Researcher: The target is a DUF2281 domain-containing protein, or possibly one domain of it: MNKENASKLWKMIQEAGLYLLGQLPSHPNHPKGRNPYAHVALCVKEKFGNSYKDIPDEKFQEVVDYINFLKENPS

The starting antibody Fv is: VH: QITLKESGPTLVKPTQTLTLTCTVSGFLGKLDVENWIRQPPGKALEWLGVINFRGGAHYNAAFMSRLTITKDNSKNQVVLTMNNMDPVDTATYYCARRVFIDGSIYIAYWGQGTLVTVSS VL: DIQMTQSPSSLSASVGDRVTITCKASQDIDDTLAWYQQKPGKAPKLLIYDADKRYTGVPDRFSGSGYGTDFTFTISSLQPEDIATYFCQQAYDLWVTFGQGTKLEIK

Predicted structure:
Amino acid sequence: MNKENASKLWKMIQEAGLYLLGQLPSHPNHPKGRNPYAHVALCVKEKFGNSYKDIPDEKFQEVVDYINFLKENPS
Amino acid sequence: QITLKESGPTLVKPTQTLTLTCTVSGFLGKLDVENWIRQPPGKALEWLGVINFRGGAHYNAAFMSRLTITKDNSKNQVVLTMNNMDPVDTATYYCARRVFIDGSIYIAYWGQGTLVTVSS
Amino acid sequence: DIQMTQSPSSLSASVGDRVTITCKASQDIDDTLAWYQQKPGKAPKLLIYDADKRYTGVPDRFSGSGYGTDFTFTISSLQPEDIATYFCQQAYDLWVTFGQGTKLEIK
Repeated sequence: MNKENASKLWKMIQEAGLYLLGQLPSHPNHPKGRNPYAHVALCVKEKFGNSYKDIPDEKFQEVVDYINFLKENPS
Repeated sequence: QITLKESGPTLVKPTQTLTLTCTVSGFLGKLDVENWIRQPPGKALEWLGVINFRGGAHYNAAFMSRLTITKDNSKNQVVLTMNNMDPVDTATYYCARRVFIDGSIYIAYWGQGTLVTVSS
Repeated sequence: DIQMTQSPSSLSASVGDRVTITCKASQDIDDTLAWYQQKPGKAPKLLIYDADKRYTGVPDRFSGSGYGTDFTFTISSLQPEDIATYFCQQAYDLWVTFGQGTKLEIK
């Protein structure tokens, strides 16, 4: 992902994380709750196989759509 | 344009519980994502925690054992509760709002601040 | 957490001088850095966001630059009303952290 798109994606991850505060399910590796920014970034990595910075630019809109899905579907 | 105002000023004794209320008012004065930040005299700003419009909160790990942030949407208020106050907690306490600016998020609106003094 | 190291801690300059303040982040934060002005007894005011963008109503003499770990704040021509403490702030992580501040004085 080029610098401009990576910066936009990170800011979208931050927005989603702020709106997901207090909505995240428990996770075995984070018994006290996960950092919501880290949670959204990990979900993107699991979905696309790479960190958001390393996903090809051709998939930018797919990543945007998935982050918006996570924002609207906290579980 | 929104306005944030902290309650106080407040004097508390060591071991007592501090309660501060931030009232949000003005045009588009609905709660969104509010922060509590403090500044000890002559020292750097210190972020305490954040709460979103749904009441979800996250805290600075250094304070999470004695800090609670809650909200009352019917009153447009965000409340800071901090247990077991100590003289080192003497500071000016600010409530502040994170705002989306061109798709980025930054703290752009600050209350005037309220002095909290902890002494016997 | 992300530590912000600000330099210098204090600075004295004449009206009309170019003033430069730096911040260094303990890790890569892209461009998610803000600069604030704080006058005595007042709350901080946002001047610069995203490392190089001026917030609404901020005079043109204030500017910023940087990406990654090294950031610079500049006042192109110092005015008497610019006496204040200046802070950087990373906004990369949920846990916001601030630089320790630079006190700016007029000679």

How does it sit?

Modeller: Every structure and binding effect here is computed, not measured. Numbering is sequential along each chain. The heavy-chain loops cover target K11, E15, L18, Y19, L21 and Q23. Light-chain D31 and D50 form salt bridges with target K11, while light-chain residues 91 to 94 meet target W10, Q14 and N35 to Y37.

Researcher: Heavy-chain H58 only grazes target L21. How would H to Y at position 58 change the interaction?

Modeller: It is predicted to strengthen it, and this design becomes the parent for the next step. Y58 lies against target R34 and N35, so the larger ring probably reaches loop surface that histidine misses.

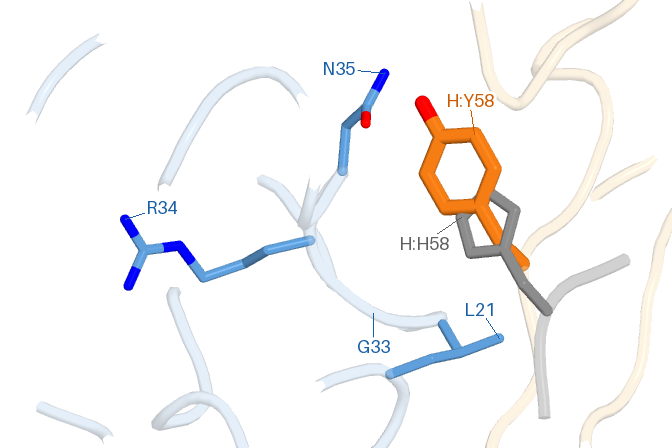
Heavy-chain H to Y at position 58 near target L21, R34 and N35, with the old side chain gray, the new orange and the target blue. Throughout, dashed lines are the polar contacts of just the one model drawn; the text follows the consensus of the predictions, so the two can differ.

Researcher: Light-chain D30 hydrogen-bonds to target Y52 and pairs with K53, while light-chain T32 brushes target W10. Would you expect D to M at position 30, with T to N at position 32, to loosen the hold?

Modeller: No, the predicted hold tightens, and both substitutions enter the parent. M30 rests on target A6, W10 and K53, and N32 hydrogen-bonds to target K11. The added packing and bonding may outweigh the lost salt bridge and contacts with target Y52 and K32, but neither substitution can be credited alone.

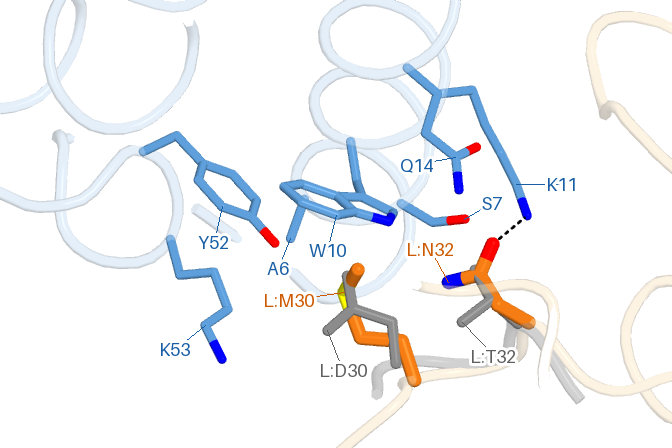
Light-chain D to M at position 30 and T to N at position 32, near target A6, W10, K11 and K53.

Researcher: Heavy-chain F100 covers target E15 and L18. Is F to L at position 100 affinity-enhancing, affinity-reducing or affinity-neutral?

Modeller: Affinity-neutral in the prediction, so the parent stays. L100 makes no lasting contact, but heavy-chain I105 picks up target Q14 and E15, perhaps compensating.

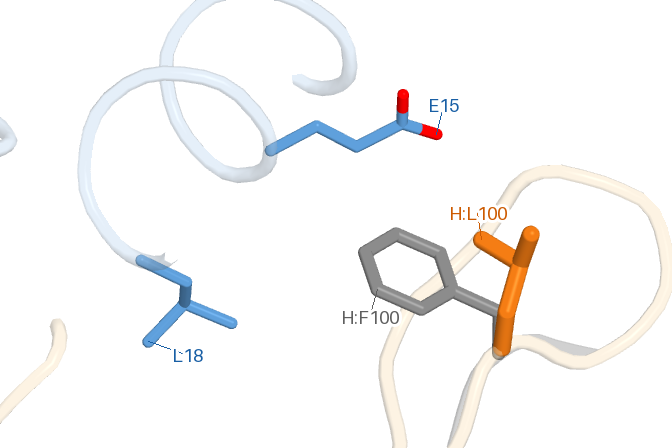
Heavy-chain F to L at position 100, near target E15 and L18.

Researcher: Light-chain A91 hydrogen-bonds through its backbone to target Q14. Does A to N at position 91 make the binder stick better?

Modeller: No, modelled binding stays roughly level, and alanine is kept. The bond survives, presumably because it needs no particular side chain, though contacts shift elsewhere.

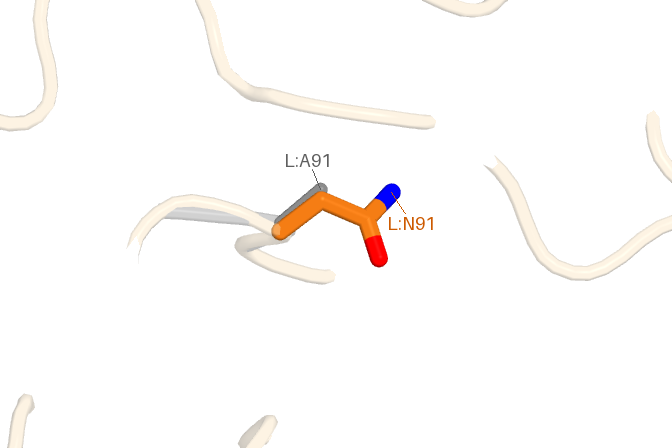
Light-chain A to N at position 91, with no target residue near enough to draw.

Researcher: In the parent, heavy-chain S104 sits against target K11. What would S to W at position 104 do to the interaction?

Modeller: It would weaken it, by prediction, so serine stays. W104 finds no stable contact; the bulky indole probably cannot settle beside that lysine.

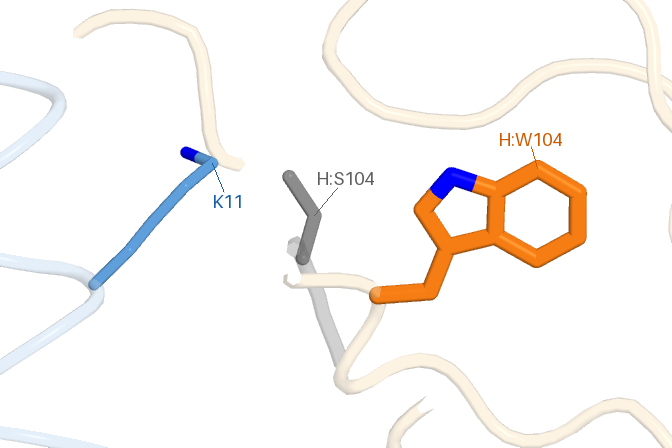
Heavy-chain S to W at position 104, near target K11.

Researcher: Heavy-chain L31 rests on target E15 and Y19, and heavy-chain A57 skims target L21. Would L to F at position 31, with A to T at position 57, loosen the hold?

Modeller: No, the computed hold is about the same, and neither is kept. F31 covers the same residues, while T57 only grazes target L21 and K32.

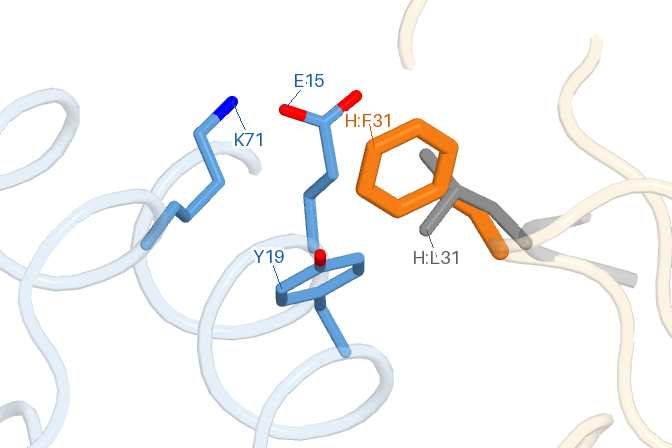
Heavy-chain L to F at position 31, near target E15, Y19 and K71.

Researcher: Light-chain D93 hydrogen-bonds to target N35. Categorise D to A at position 93, together with heavy-chain L to F at position 31 again.

Modeller: Predicted affinity-neutral; the parent stands. A93 loses the bond and brushes target Y37. F31 keeps leucine's partners, and heavy-chain K30 gains contact with target Y19.

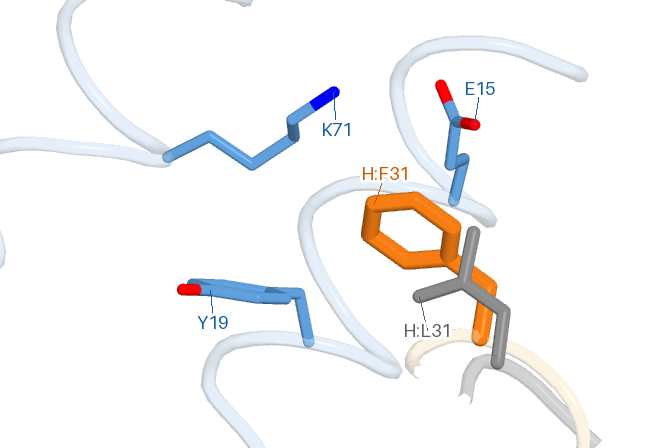
Heavy-chain L to F at position 31, beside target E15, Y19 and K71.

Researcher: Does heavy-chain A to T at position 57 alone, at the edge of target L21, improve binding?

Modeller: No, predicted binding hardly moves, so alanine stays. Threonine also just skims L21, probably burying little extra surface.

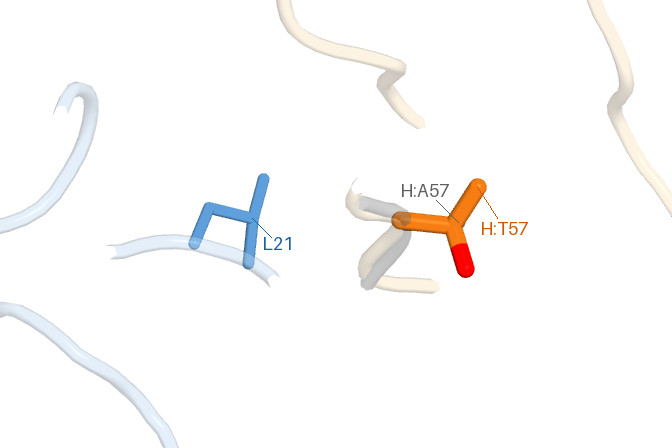
Heavy-chain A to T at position 57, near target L21.

Researcher: Heavy-chain I101 has no persistent target contact. How would I to V at position 101, plus that same substitution at 57, change the interaction?

Modeller: It likely wouldn't, according to the prediction, and neither is adopted. V101 stays disengaged and T57 marginal. Contacts gained and lost elsewhere may cancel.

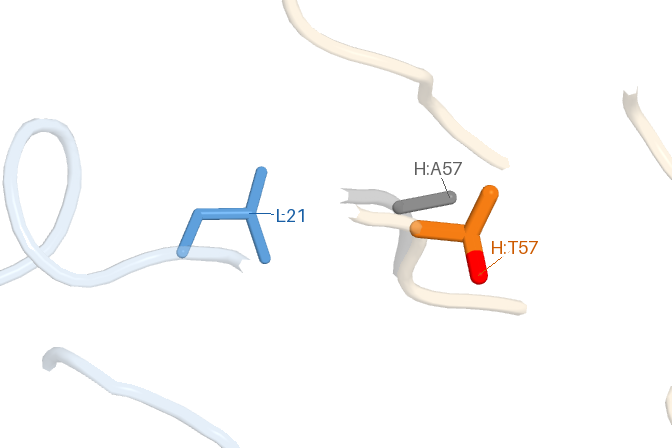
Heavy-chain A to T at position 57, beside target L21.

Researcher: Would light-chain D to A at position 93 alone loosen the hold, given aspartate's bond to target N35?

Modeller: No, the modelled hold is essentially unchanged, and the parent remains. A93 merely brushes target Y37. Heavy-chain Y58 also loses target N35, and light-chain D28 its salt bridge to target K53. The contacts don't explain this tolerance.

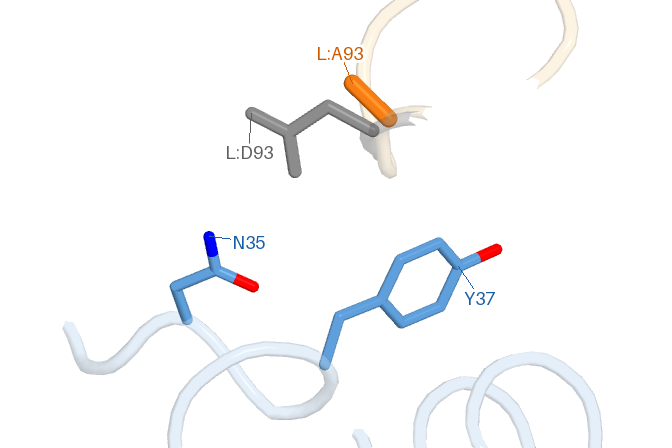
Light-chain D to A at position 93, near target N35 and Y37.

Researcher: Heavy-chain G56 grazes target L21 and G22, and heavy-chain Y58 lies on target R34 and N35. Categorise G to L at position 56 with Y to G at position 58.

Modeller: Affinity-reducing, as computed, so both are dropped. L56 settles against target L21 and G22, but G58 only skims L21. Losing the ring is a plausible cause, given the first step, though leucine may also contribute.

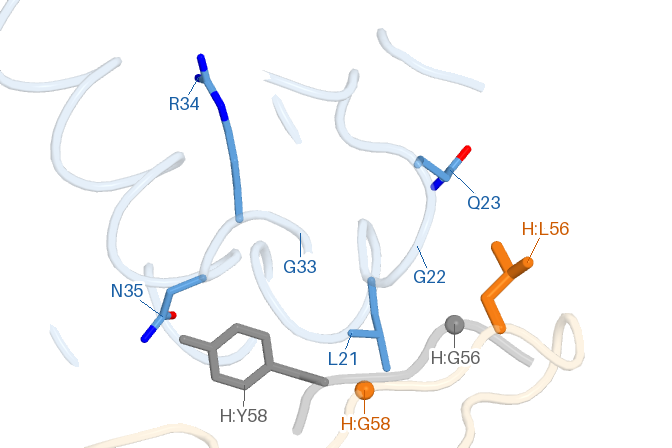
Heavy-chain G to L at position 56 and Y to G at position 58, near target L21, G22, R34 and N35.

Researcher: Light-chain Y92 leans on target W10, and its backbone bonds to W10 and Q14. Does Y to L at position 92, with heavy-chain A to M at position 57 beside target L21, help it stick?

Modeller: No, expected binding is similar, and the parent stays. L92 preserves those contacts, suggesting the ring is dispensable. M57 only brushes target L21, K32 and G33, while nearby heavy-chain contacts rearrange.

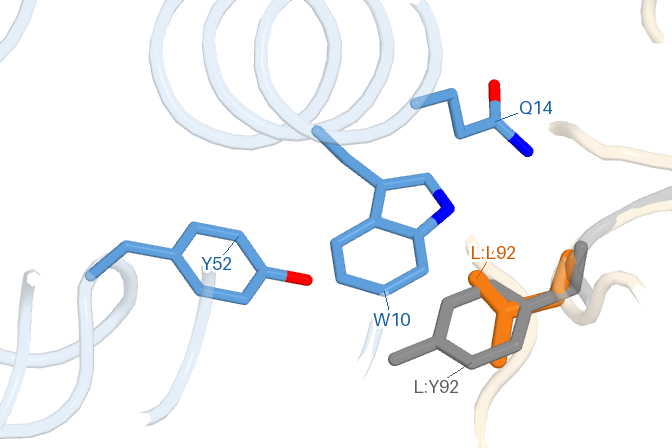
Light-chain Y to L at position 92, near target W10, Q14 and Y52.

Researcher: Heavy-chain R54 lies against target Y19 and Q23, hydrogen-bonding to both. How would R to N at position 54, with heavy-chain L to F at position 31 over target E15 and Y19, affect the interaction?

Modeller: Little change is predicted, so neither carries forward. F31 keeps the same partners, while the shorter N54 scarcely reaches target Y19 and Q23. Those bonds may be worth little in competition with water.

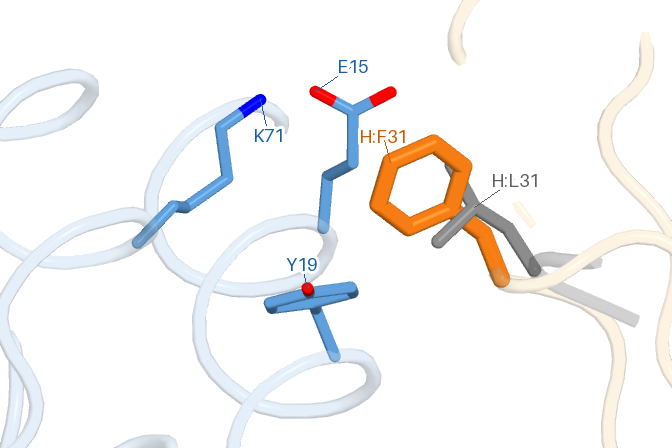
Heavy-chain L to F at position 31, with target E15, Y19 and K71.

Researcher: Light-chain N32 hydrogen-bonds to target K11. Would N to S at position 32, with heavy-chain A to T at position 57 beside target L21, loosen the hold?

Modeller: No, the predicted hold is much the same, and the parent stands. S32 loses the bond and grazes target W10; T57 remains peripheral. This hints that methionine matters more in the second step.

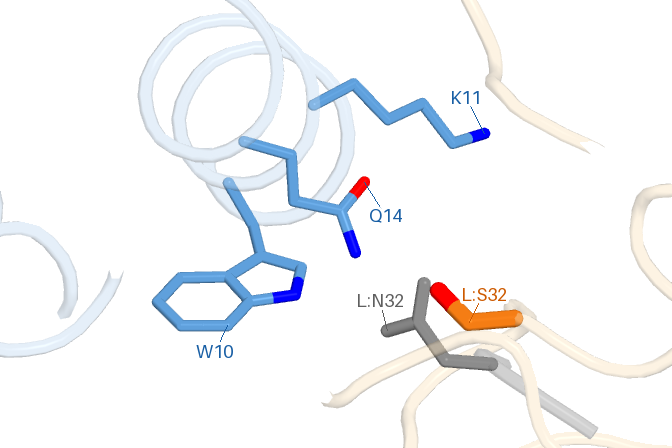
Light-chain N to S at position 32, near target W10, K11 and Q14.

Researcher: Heavy-chain I105 presses on target L18. Categorise I to V at position 105.

Modeller: Affinity-neutral in the model, so isoleucine stays. V105 meets target Q14 and L18, so a smaller branched hydrophobe apparently suffices.

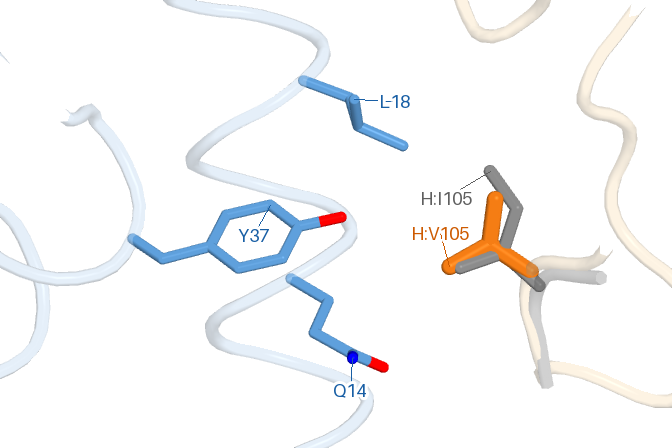
Heavy-chain I to V at position 105, near target Q14, L18 and Y37.

Researcher: Does binding improve if that substitution joins heavy-chain R to N at position 54, where arginine engages target Y19 and Q23?

Modeller: No, computed binding stays about level, and neither is kept. V105 holds target L18 while N54 just brushes target Q23, again suggesting arginine is replaceable.

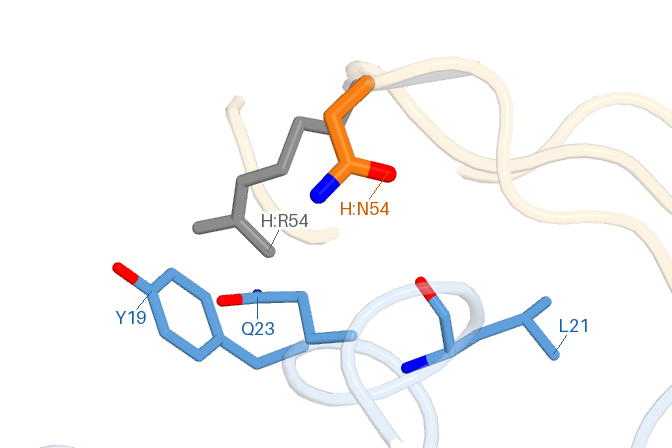
Heavy-chain R to N at position 54, near target Y19, L21 and Q23.

Researcher: Light-chain D31 hydrogen-bonds to target S7 and pairs with K11. How would D to E at position 31 change the interaction?

Modeller: It is predicted to stay much the same, so aspartate remains. E31 keeps both interactions, probably because it offers the same carboxylate.

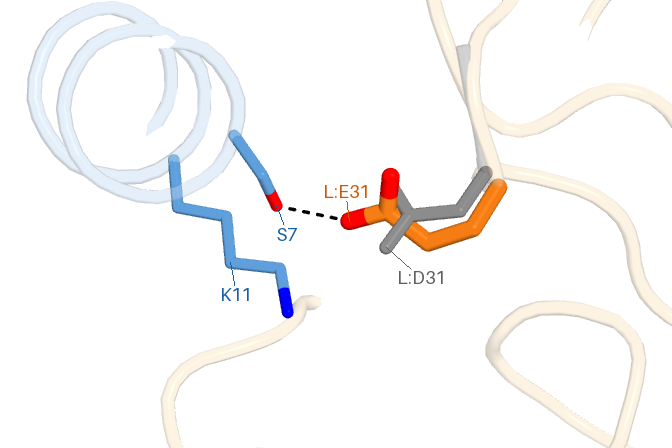
Light-chain D to E at position 31, near target S7 and K11.

Researcher: Which design is best overall?

Modeller: The one combining heavy-chain Y58 with light-chain M30 and N32, predicted to be far better than the start: VH: QITLKESGPTLVKPTQTLTLTCTVSGFLGKLDVENWIRQPPGKALEWLGVINFRGGAYYNAAFMSRLTITKDNSKNQVVLTMNNMDPVDTATYYCARRVFIDGSIYIAYWGQGTLVTVSS VL: DIQMTQSPSSLSASVGDRVTITCKASQDIMDNLAWYQQKPGKAPKLLIYDADKRYTGVPDRFSGSGYGTDFTFTISSLQPEDIATYFCQQAYDLWVTFGQGTKLEIK

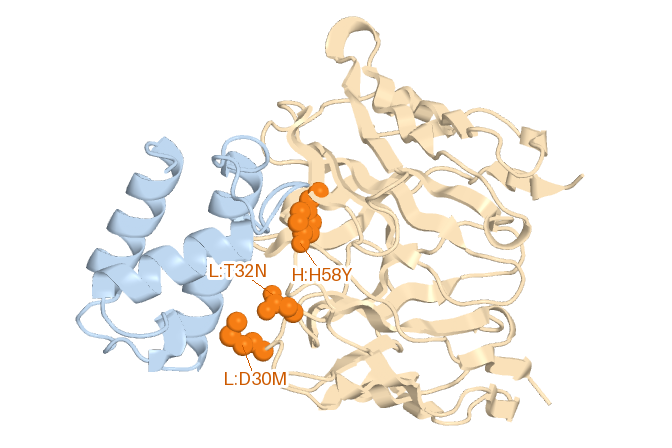
The final complex, with the target pale blue, the binder pale orange and the changed side chains as orange spheres.

Researcher: What does this target want from a binder?

Modeller: The predictions favor tyrosine at heavy-chain 58 against target R34 and N35. They also favor the light-chain pairing of a flexible hydrophobe at 30, over target A6, W10 and K53, with a small polar residue at 32.

The modelled interface further rests on light-chain acids at 31 and 50 around target K11, backbone bonds from light-chain 91 and 92 to target Q14, and heavy-chain hydrophobes at 31, 33, 53 and 105 over target L18 and Y19, though their necessity is not established. Heavy-chain 54, 57, 100 and 101 and light-chain 93 tolerate the substitutions tried, without gain. The predictions argue for a small residue rather than tryptophan at heavy-chain 104, and against combining leucine at heavy-chain 56 with glycine at 58.